The target was an I78 family peptidase inhibitor from Pseudomonas typographi.

Target sequence: MDNQHVVQALQHLLGTTYDKTTKSTVTELTGRTRVVGPNDITTREFDLQRVHVRVGAQGRIEAITFG

Starting nanobody, numbered sequentially along the chain: QVQLVESGGGSVQAGGSLRLSCAASGTTLSNYIMGWFRQAPGKEREGVAALVPRYGSTYYADSVKGRFTVSLDNAKNTVYLQMNSLKPEDTALYYCAAIKYSPDFILSVGSIDYWGQGTQVTVSA

Backbone model:
Amino acid sequence: MDNQHVVQALQHLLGTTYDKTTKSTVTELTGRTRVVGPNDITTREFDLQRVHVRVGAQGRIEAITFG
Amino acid sequence: QVQLVESGGGSVQAGGSLRLSCAASGTTLSNYIMGWFRQAPGKEREGVAALVPRYGSTYYADSVKGRFTVSLDNAKNTVYLQMNSLKPEDTALYYCAAIKYSPDFILSVGSIDYWGQGTQVTVSA
């Protein structure tokens, strides 16, 4: 599944609250095993297979990005 | 088989400093990534800093960059978290954590192999 299809598969998550189940939901929907949430520490490398779930100040998912 | 014991927590006024220690036993640290997490009341546990003992590389959450420094004493098998310019929002239970080394790691609560018991840090206004 390429990144454009990943965004499409995750569209319904936008605007919803990020919680501890979100990362497993992303993996289940996309097959991506490298998922970064707002409370994680990760390497500084750039990896287009790595899915970032961007979360706003209210705890809502605002964007899905890659890197 | 790995045991992690934190120490150095306490109470301090805003602007102050504390140093946390995490003494490890049961293995050499070179096979692990060592991390610090914290949990404030009513909040999710969040990553603070990480150190890769094998290479000495360090990583920080944006909220603590420039204020916190993670370091290693190999001879004592101990990781430190130096916390400077402390703020009331740094008040939390601080945990030492370990996960087996991977060059492309993501340090997250769900991926941790070993946790310490935690040490309390309280920063008053």
């Amino acid at each position: 599944m390429d990144n454009q299809h990943v965004v499409q598969a995750l569209q319904h998550l936008l605007g919803t609250t990020y919680d501890k189940t979100t990362k497993s939901t992303v993996t289940e929907l996309t097959g991506r095993t490298r998922v970064v949430g707002p409370n994680d520490i990760t390497t500084r490398e750039f990896d287009l297979q790595r899915v970032h779930v961007r979360v706003g100040a209210q705890g809502r998912i605002e964007a899905i990005t890659f890197g | 088989q790995v045991q992690l014991v934190e120490s150095g927590g306490g109470s301090v006024q805003a602007g102050g400093s504390l140093r946390l220690s995490c003494a490890a036993s049961g293995t050499t640290l070179s096979n692990y990534i060592m991390g610090w997490f914290r949990q404030a009341p009513g909040k999710e546990r969040e990553g603070v800093a990480a150190l890769v003992p094998r290479y000495g590389s360090t990583y920080y959450a944006d909220s603590v960059k420039g204020r916190f420094t993670v370091s290693l004493d190999n001879a004592k098998n101990t990781v430190y978290l130096q916390m400077n310019s402390l703020k009331p929002e740094d008040t939390a239970l601080y945990y030492c954590a370990a996960i087996k080394y991977s060059p492309d790691f993501i340090l997250s609560v769900g991926s941790i192999d070993y946790w310490g018991q935690g040490t309390q840090v309280t920063v008053s206004a």

All structures here were modeled, and every statement about binding is a prediction drawn from those models rather than a measurement.

The first variant changed tyrosine 59 to arginine in the nanobody's CDR2, where the tyrosine packed against Ile41, Thr43 and Arg44 of the target. Predicted affinity was lower, and the starting design remained the template. The model could not place the variant on the target with confidence. A flexible, charged chain was probably a poor substitute for the broad tyrosine ring, which can lie across several neighboring residues at once.

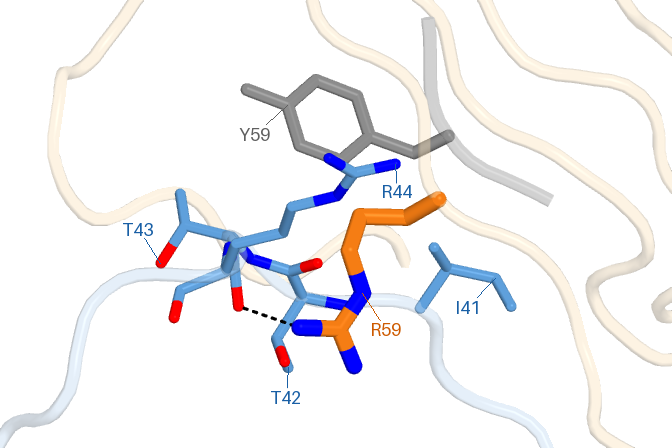
Tyrosine 59 to arginine is shown with target Ile41, Thr42, Thr43 and Arg44, with the old side chain in gray, the new one in orange and the target residues in blue. Each close-up shows one of several predicted models, with close polar atoms joined by dashes; a bond that most other predictions lack is treated as absent in the text.

The next variant combined asparagine 31 to aspartate in CDR1 with aspartate 104 to glutamine and isoleucine 106 to threonine in CDR3. Asn31 had no stable contact with the target. Asp104 packed against target Arg34 and formed a salt bridge and a backbone hydrogen bond with it, while Ile106 lay against target Arg34, Val36 and Asp40. The combination was favored by the calculation and became the template.

Asp31 made no stable contact either. Gln104 left Arg34 to pack against target Glu45, and Thr106 packed against target Asp40 and Thr42, forming a hydrogen bond with the latter. The binder's Phe105 lost its packing on Thr42 but gained a backbone hydrogen bond to target Thr43. A small hydroxyl side chain and a neutral amide may have suited this polar, partly acidic loop, although no single mutation could be credited.

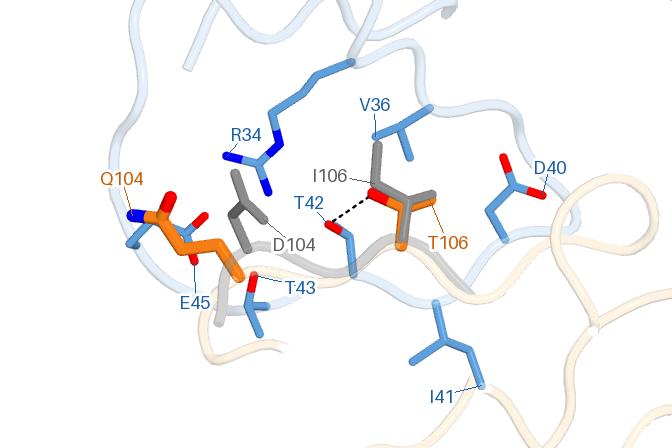
Isoleucine 106 to threonine and aspartate 104 to glutamine are shown with target Arg34, Val36, Asp40, Ile41, Thr42, Thr43 and Glu45.

Threonine 58 to tryptophan altered a CDR2 residue that made a backbone hydrogen bond to target Arg44. The result was a large predicted loss, and the mutation was dropped. No reliable complex emerged. A backbone bond has little to gain from a larger side chain, and the bulky indole may have disturbed the way this segment met the target.

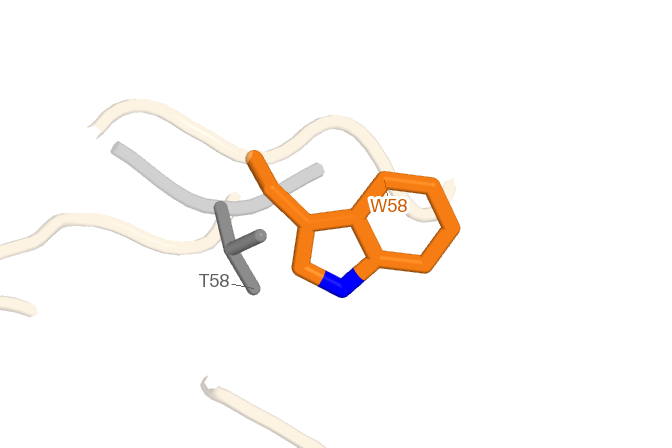
Threonine 58 to tryptophan is shown in close-up, with no target residue near enough to draw.

Proline 103 to lysine changed a CDR3 residue that only grazed target Thr43. Predicted affinity was essentially unchanged, so the template kept its proline. The lysine made the same marginal contact, which suggested that its charge had found no partner.

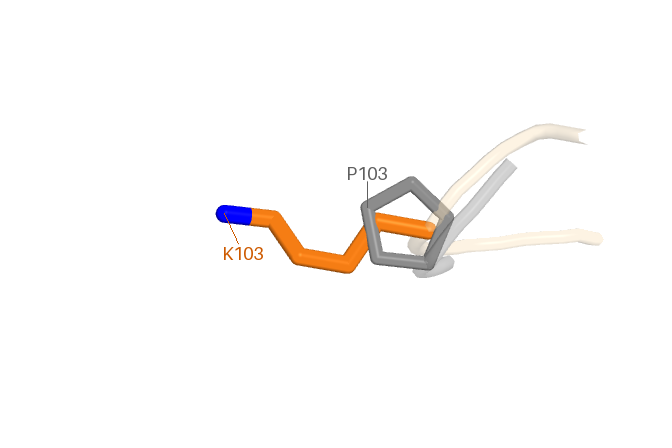
Proline 103 to lysine is shown, with no target residue within drawing range.

The same peripheral position, beside target Thr43, was then changed from proline 103 to glutamine. This variant was strongly disfavored by the calculation and was set aside. Its placement on the target was uncertain. The contacts did not explain why glutamine failed where lysine had been tolerated.

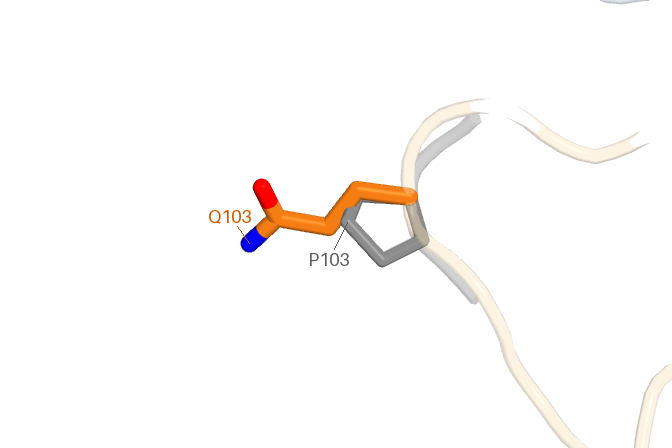
Proline 103 to glutamine is shown without target residues, none being close enough.

Glycine 110 to glutamate added a side chain at a CDR3 position that had no lasting contact with the target. The variant was a better predicted binder and replaced the template. Glu110 formed a salt bridge with Lys23, on a helix of the target. It also came close to the like charge of target Asp40, but attraction to the lysine apparently outweighed any repulsion.

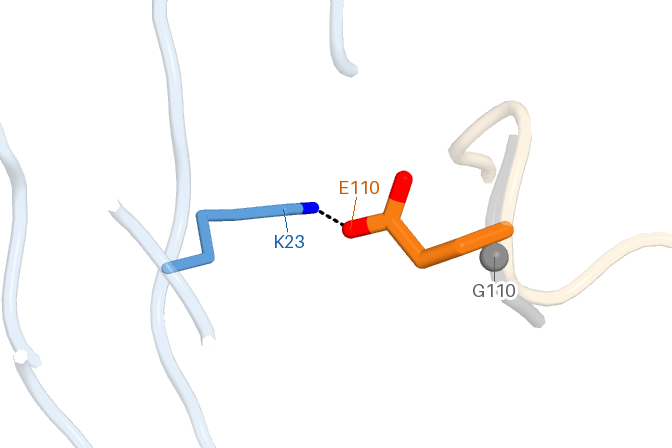
Glycine 110 to glutamate is shown with target Lys23.

Isoleucine 99 to leucine exchanged one isomer for another at a CDR3 position with no stable target contact. It brought a predicted gain and was carried forward. Leu99 did not engage the target either, so the contacts offered no explanation. Moving the side-chain branch away from the backbone may have helped the loop settle into its binding shape.

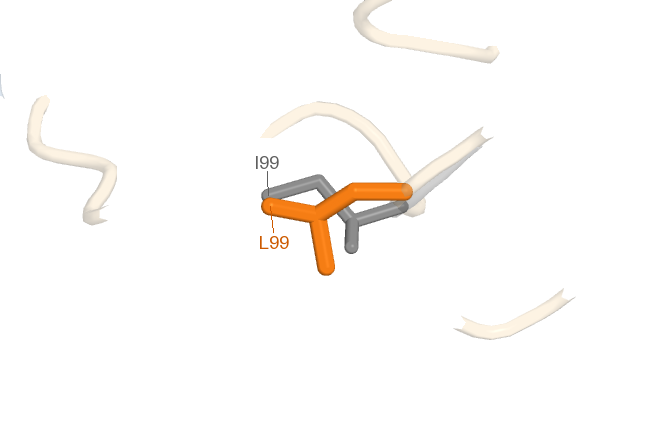
Isoleucine 99 to leucine is shown, with no target residue near enough to appear.

Glutamine 104 to valine was paired with threonine 106 to phenylalanine. In the template, Gln104 packed against target Glu45, and Thr106 lay against target Asp40 and Thr42, with a hydrogen bond to Thr42. Predicted affinity was much lower, and neither mutation was kept. The model found no dependable binding arrangement. Both new side chains were nonpolar, and phenylalanine was far larger than threonine, so lost hydrogen bonding or crowding could have been responsible. The two effects were not separated.

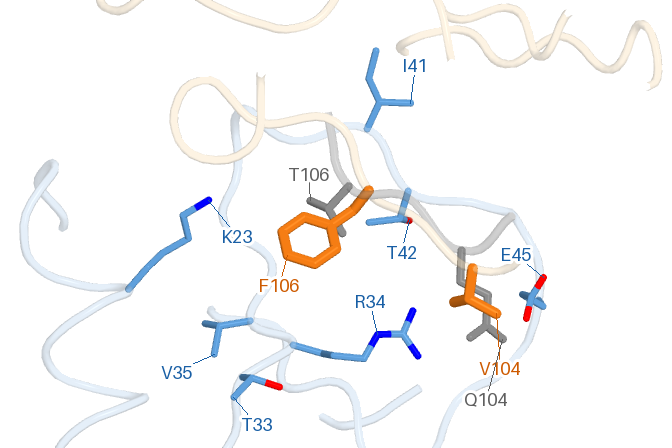
Threonine 106 to phenylalanine and glutamine 104 to valine are shown with target Lys23, Thr33, Arg34, Val35, Ile41, Thr42 and Glu45.

Another variant combined tyrosine 59 to histidine, leucine 107 to threonine and glutamate 110 to glycine. Tyr59 covered target Ile41, Thr43 and Arg44. Leu107, in CDR3, packed against Ile41 and shared a main-chain hydrogen bond with it, and Glu110 paired with target Lys23. The calculation strongly disfavored this set, leaving the template as it was. The complex could not be modeled with confidence. Returning to glycine undid an earlier predicted gain, and the smaller, more polar residues at 59 and 107 probably covered Ile41 less well, but the share of each was unknown.

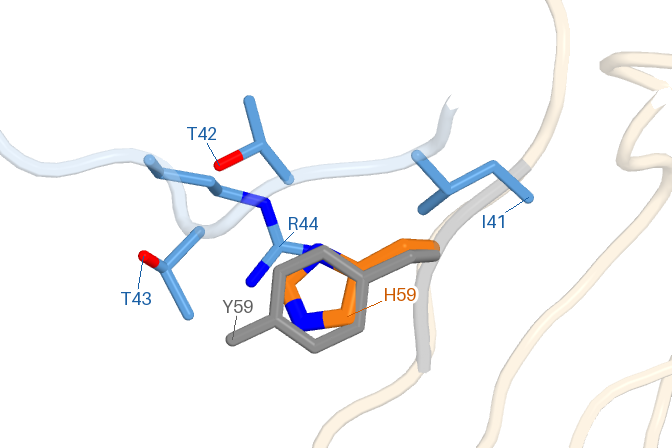
Tyrosine 59 to histidine is shown with target Ile41, Thr42, Thr43 and Arg44, with the variant laid onto the earlier design's pose.

Leucine 107 to valine was tested alone, shortening the residue that met target Ile41 through both backbone and side chain. The variant was a far poorer predicted binder and was discarded. It had no well-defined position on the target. Valine, like threonine, is short and branches next to the backbone, so it may have lacked the reach to pack against Ile41. Hydrophobic character alone did not appear to be enough.

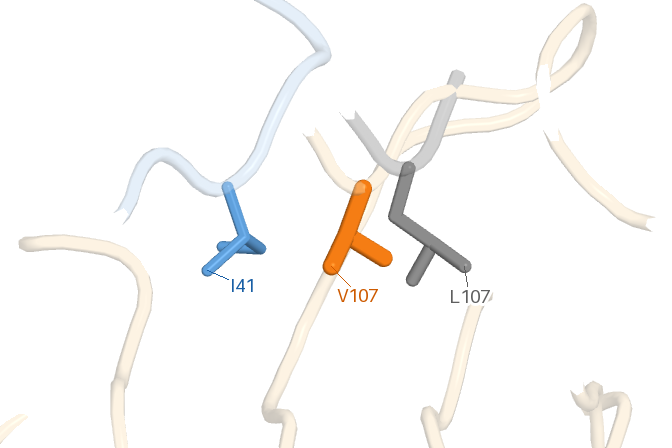
Leucine 107 to valine is shown with target Ile41.

Proline 103 to lysine was tried again, now in the template carrying Leu99 and Glu110, where the proline still only brushed target Thr43. Once more the calculation showed no clear preference, and the proline stayed. The lysine remained at the fringe of the interface and added no contact.

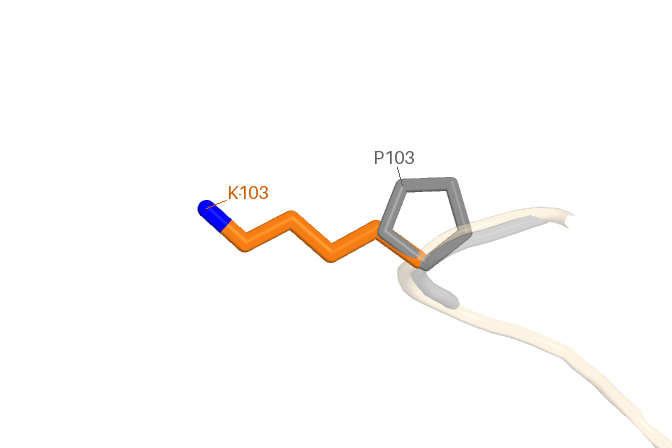
Proline 103 to lysine is shown in close-up, with no target residue close enough to include.

Proline 103 to arginine placed a different positive group at the same lightly touching position. Predicted affinity stayed about level, and the mutation was not adopted. Arg103 scarcely reached target Thr43 and, like lysine, seemed to have little to interact with. Elsewhere, the binder's Glu110 gained packing against target Lys23, without evident benefit.

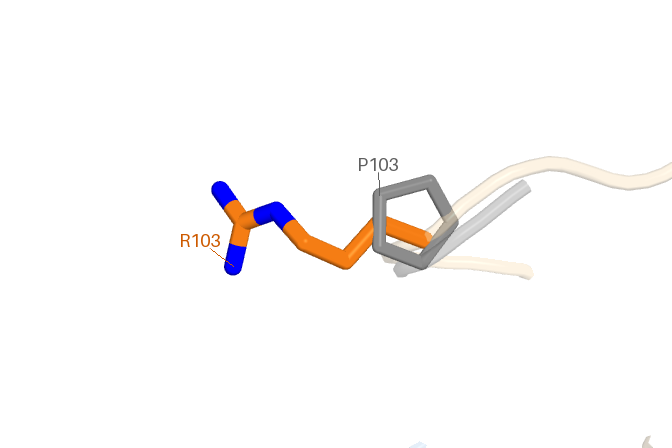
Proline 103 to arginine is shown, with no target residue lying near enough to draw.

Isoleucine 33 to valine, in CDR1, was then combined with proline 103 to lysine. Ile33 had no stable target contact, and Pro103 had only its glancing one with target Thr43. Predicted affinity was higher, and both mutations entered the template.

Neither new residue added a contact of its own. However, the binder's Gln104 gained packing against target Arg34 and a hydrogen bond to target Glu45, and Glu110 packed against target Lys23. Because Lys103 alone had been neutral, the gain probably depended on Val33, alone or together with the lysine. A smaller side chain there may have allowed CDR3 to sit differently.

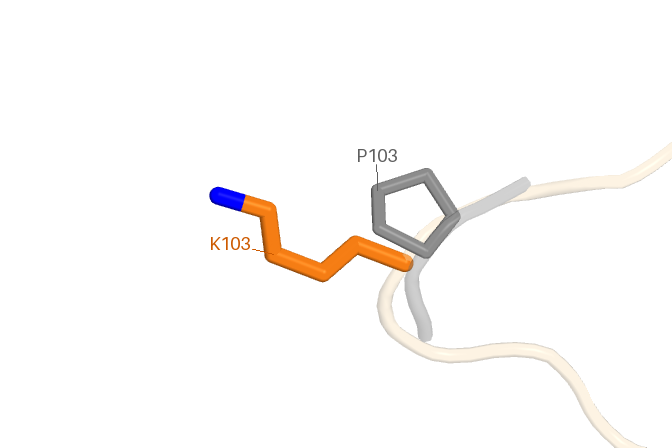
Proline 103 to lysine, one of this variant's mutations, is shown with no target residue in drawing range.

Serine 30 to asparagine, in CDR1, accompanied two reversions, lysine 103 to proline and glutamine 104 to aspartate. Ser30 made no steady contact, and Lys103 only skimmed target Thr43. Gln104 packed against target Arg34 and Glu45, with a backbone hydrogen bond to the former and a hydrogen bond to the latter. The outcome was a predicted loss, so the template was retained.

Asn30 stayed out of contact and Pro103 remained marginal. Asp104 kept the contacts with Arg34 but lost those with Glu45. In addition, the binder's Tyr59 no longer packed on target Thr43, and Phe105 lost its main-chain hydrogen bond to that residue. A short, negative side chain was plausibly a worse partner for Glu45 than glutamine, though this variant did not isolate the change.

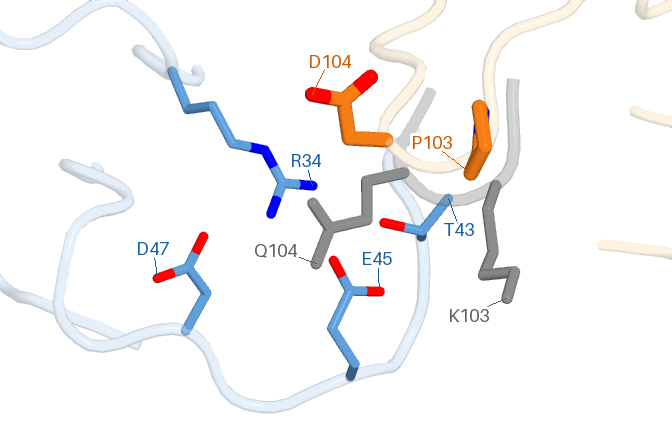
Glutamine 104 to aspartate and lysine 103 to proline are shown with target Arg34, Thr43, Glu45 and Asp47.

Threonine 58 to glycine was made together with glutamate 110 to aspartate. Thr58 supplied the backbone hydrogen bond to target Arg44, while Glu110 packed against target Lys23, formed a salt bridge with it and lay near target Asp40. This variant was a poorer predicted binder and was not kept. Gly58 preserved the backbone bond. Asp110 preserved the salt bridge and was no longer close to Asp40, but it lost the packing against the lysine. Either the shorter acid or greater flexibility in CDR2 could have accounted for the loss.

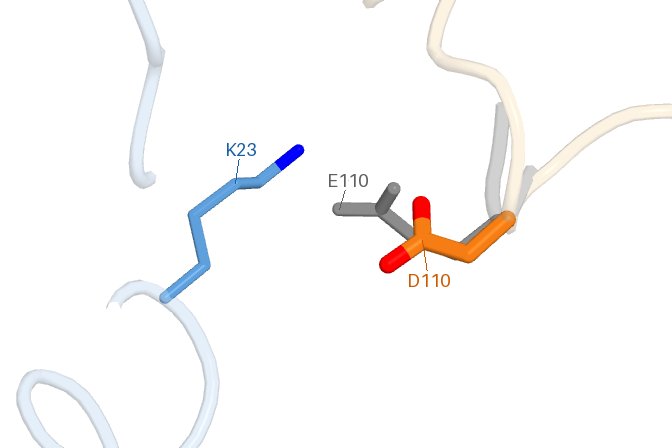
Glutamate 110 to aspartate is shown with target Lys23.

Tyrosine 59 to aspartate put a small acid in place of the ring that lay across target Ile41, Thr43 and Arg44. A large predicted loss followed, and the tyrosine was kept. Asp59 packed only against Arg44. In the binder's framework, Glu44 gained a hydrogen bond to target Asn39 and Ala50 met target Ile41. In CDR3, however, Gln104 lost its hydrogen bond to target Glu45, and Phe105 and Thr106 lost theirs to target Thr42. Since both a positive and a negative replacement had been disfavored, the tyrosine's shape and packing probably mattered more than charge.

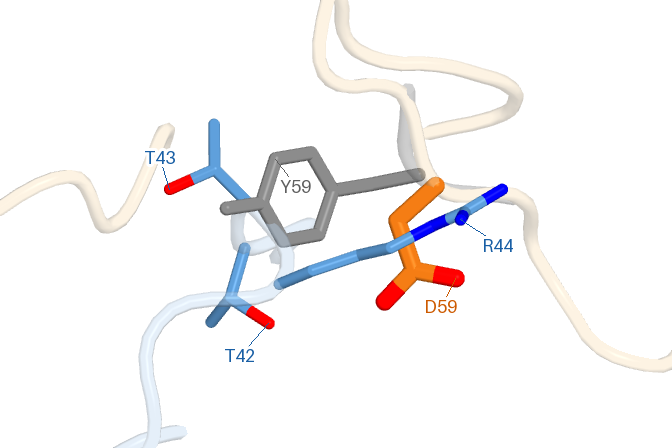
Tyrosine 59 to aspartate is shown with target Thr42, Thr43 and Arg44, with the old binder laid onto the new pose.

Tyrosine 59 to phenylalanine was combined with phenylalanine 105 to leucine. Tyr59 rested on target Ile41, Thr43 and Arg44, and Phe105 packed against Thr43 while making backbone hydrogen bonds to target Thr42 and Thr43. The pair was heavily disfavored by the calculation, and the template stood. No trustworthy model of the complex was obtained. Although both substitutions looked conservative, the missing hydroxyl at 59, the missing ring at 105, or both may have spoiled the fit around Thr43.

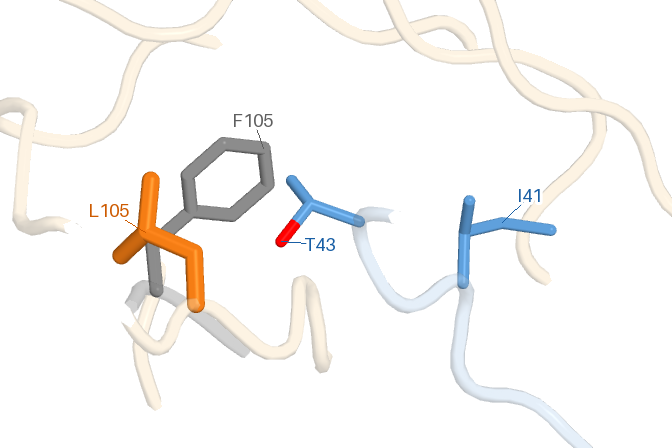
Phenylalanine 105 to leucine is shown with target Ile41 and Thr43.

The best design overall was therefore the template established by isoleucine 33 to valine and proline 103 to lysine. It also carried Asp31, Leu99, Gln104, Thr106 and Glu110. Its interface was modeled with confidence, and its predicted affinity was much higher than that of the starting nanobody.

Final sequence: QVQLVESGGGSVQAGGSLRLSCAASGTTLSDYVMGWFRQAPGKEREGVAALVPRYGSTYYADSVKGRFTVSLDNAKNTVYLQMNSLKPEDTALYYCAALKYSKQFTLSVESIDYWGQGTQVTVSA

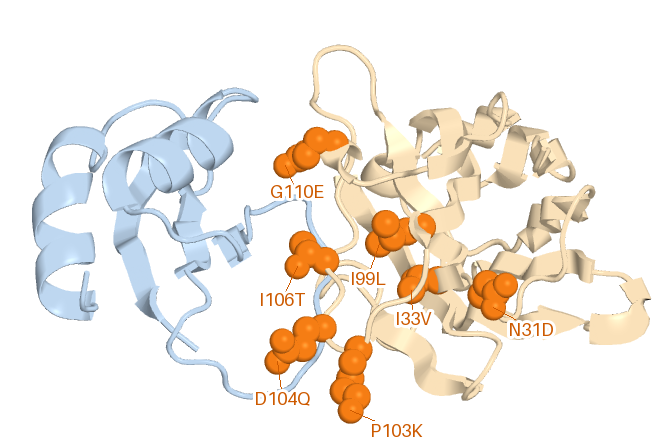
The whole final complex is shown with the target in pale blue, the binder in pale orange and the side chains that differ from the start as orange spheres.

Taken together, the predictions favored a binder that followed the target loop from Asn39 to Glu45 with backbone hydrogen bonds and closely fitted side chains. Binder Gly47, Thr58, Phe105 and Leu107 made those backbone bonds, while Glu46 packed against target Asn39 and Ser108 against target Asp40. Positions 46, 47 and 108 were never varied. Around target Ile41 and Thr43, the calculation preferred tyrosine at binder position 59 and leucine at 107. Phenylalanine was retained at 105, though it was never changed alone.

The polar parts of the site appeared to suit polar partners: glutamine at binder position 104 for target Arg34 and Glu45, threonine at 106 for target Thr42, and glutamate at 110 for target Lys23. Leu99, and probably Val33, contributed to the predicted gain without steady target contact, and position 103 accepted proline, lysine or arginine. The predictions argued against a charge at 59, a short branched residue at 107, tryptophan at 58, glutamine at 103, and the nonpolar pairing of valine at 104 with phenylalanine at 106.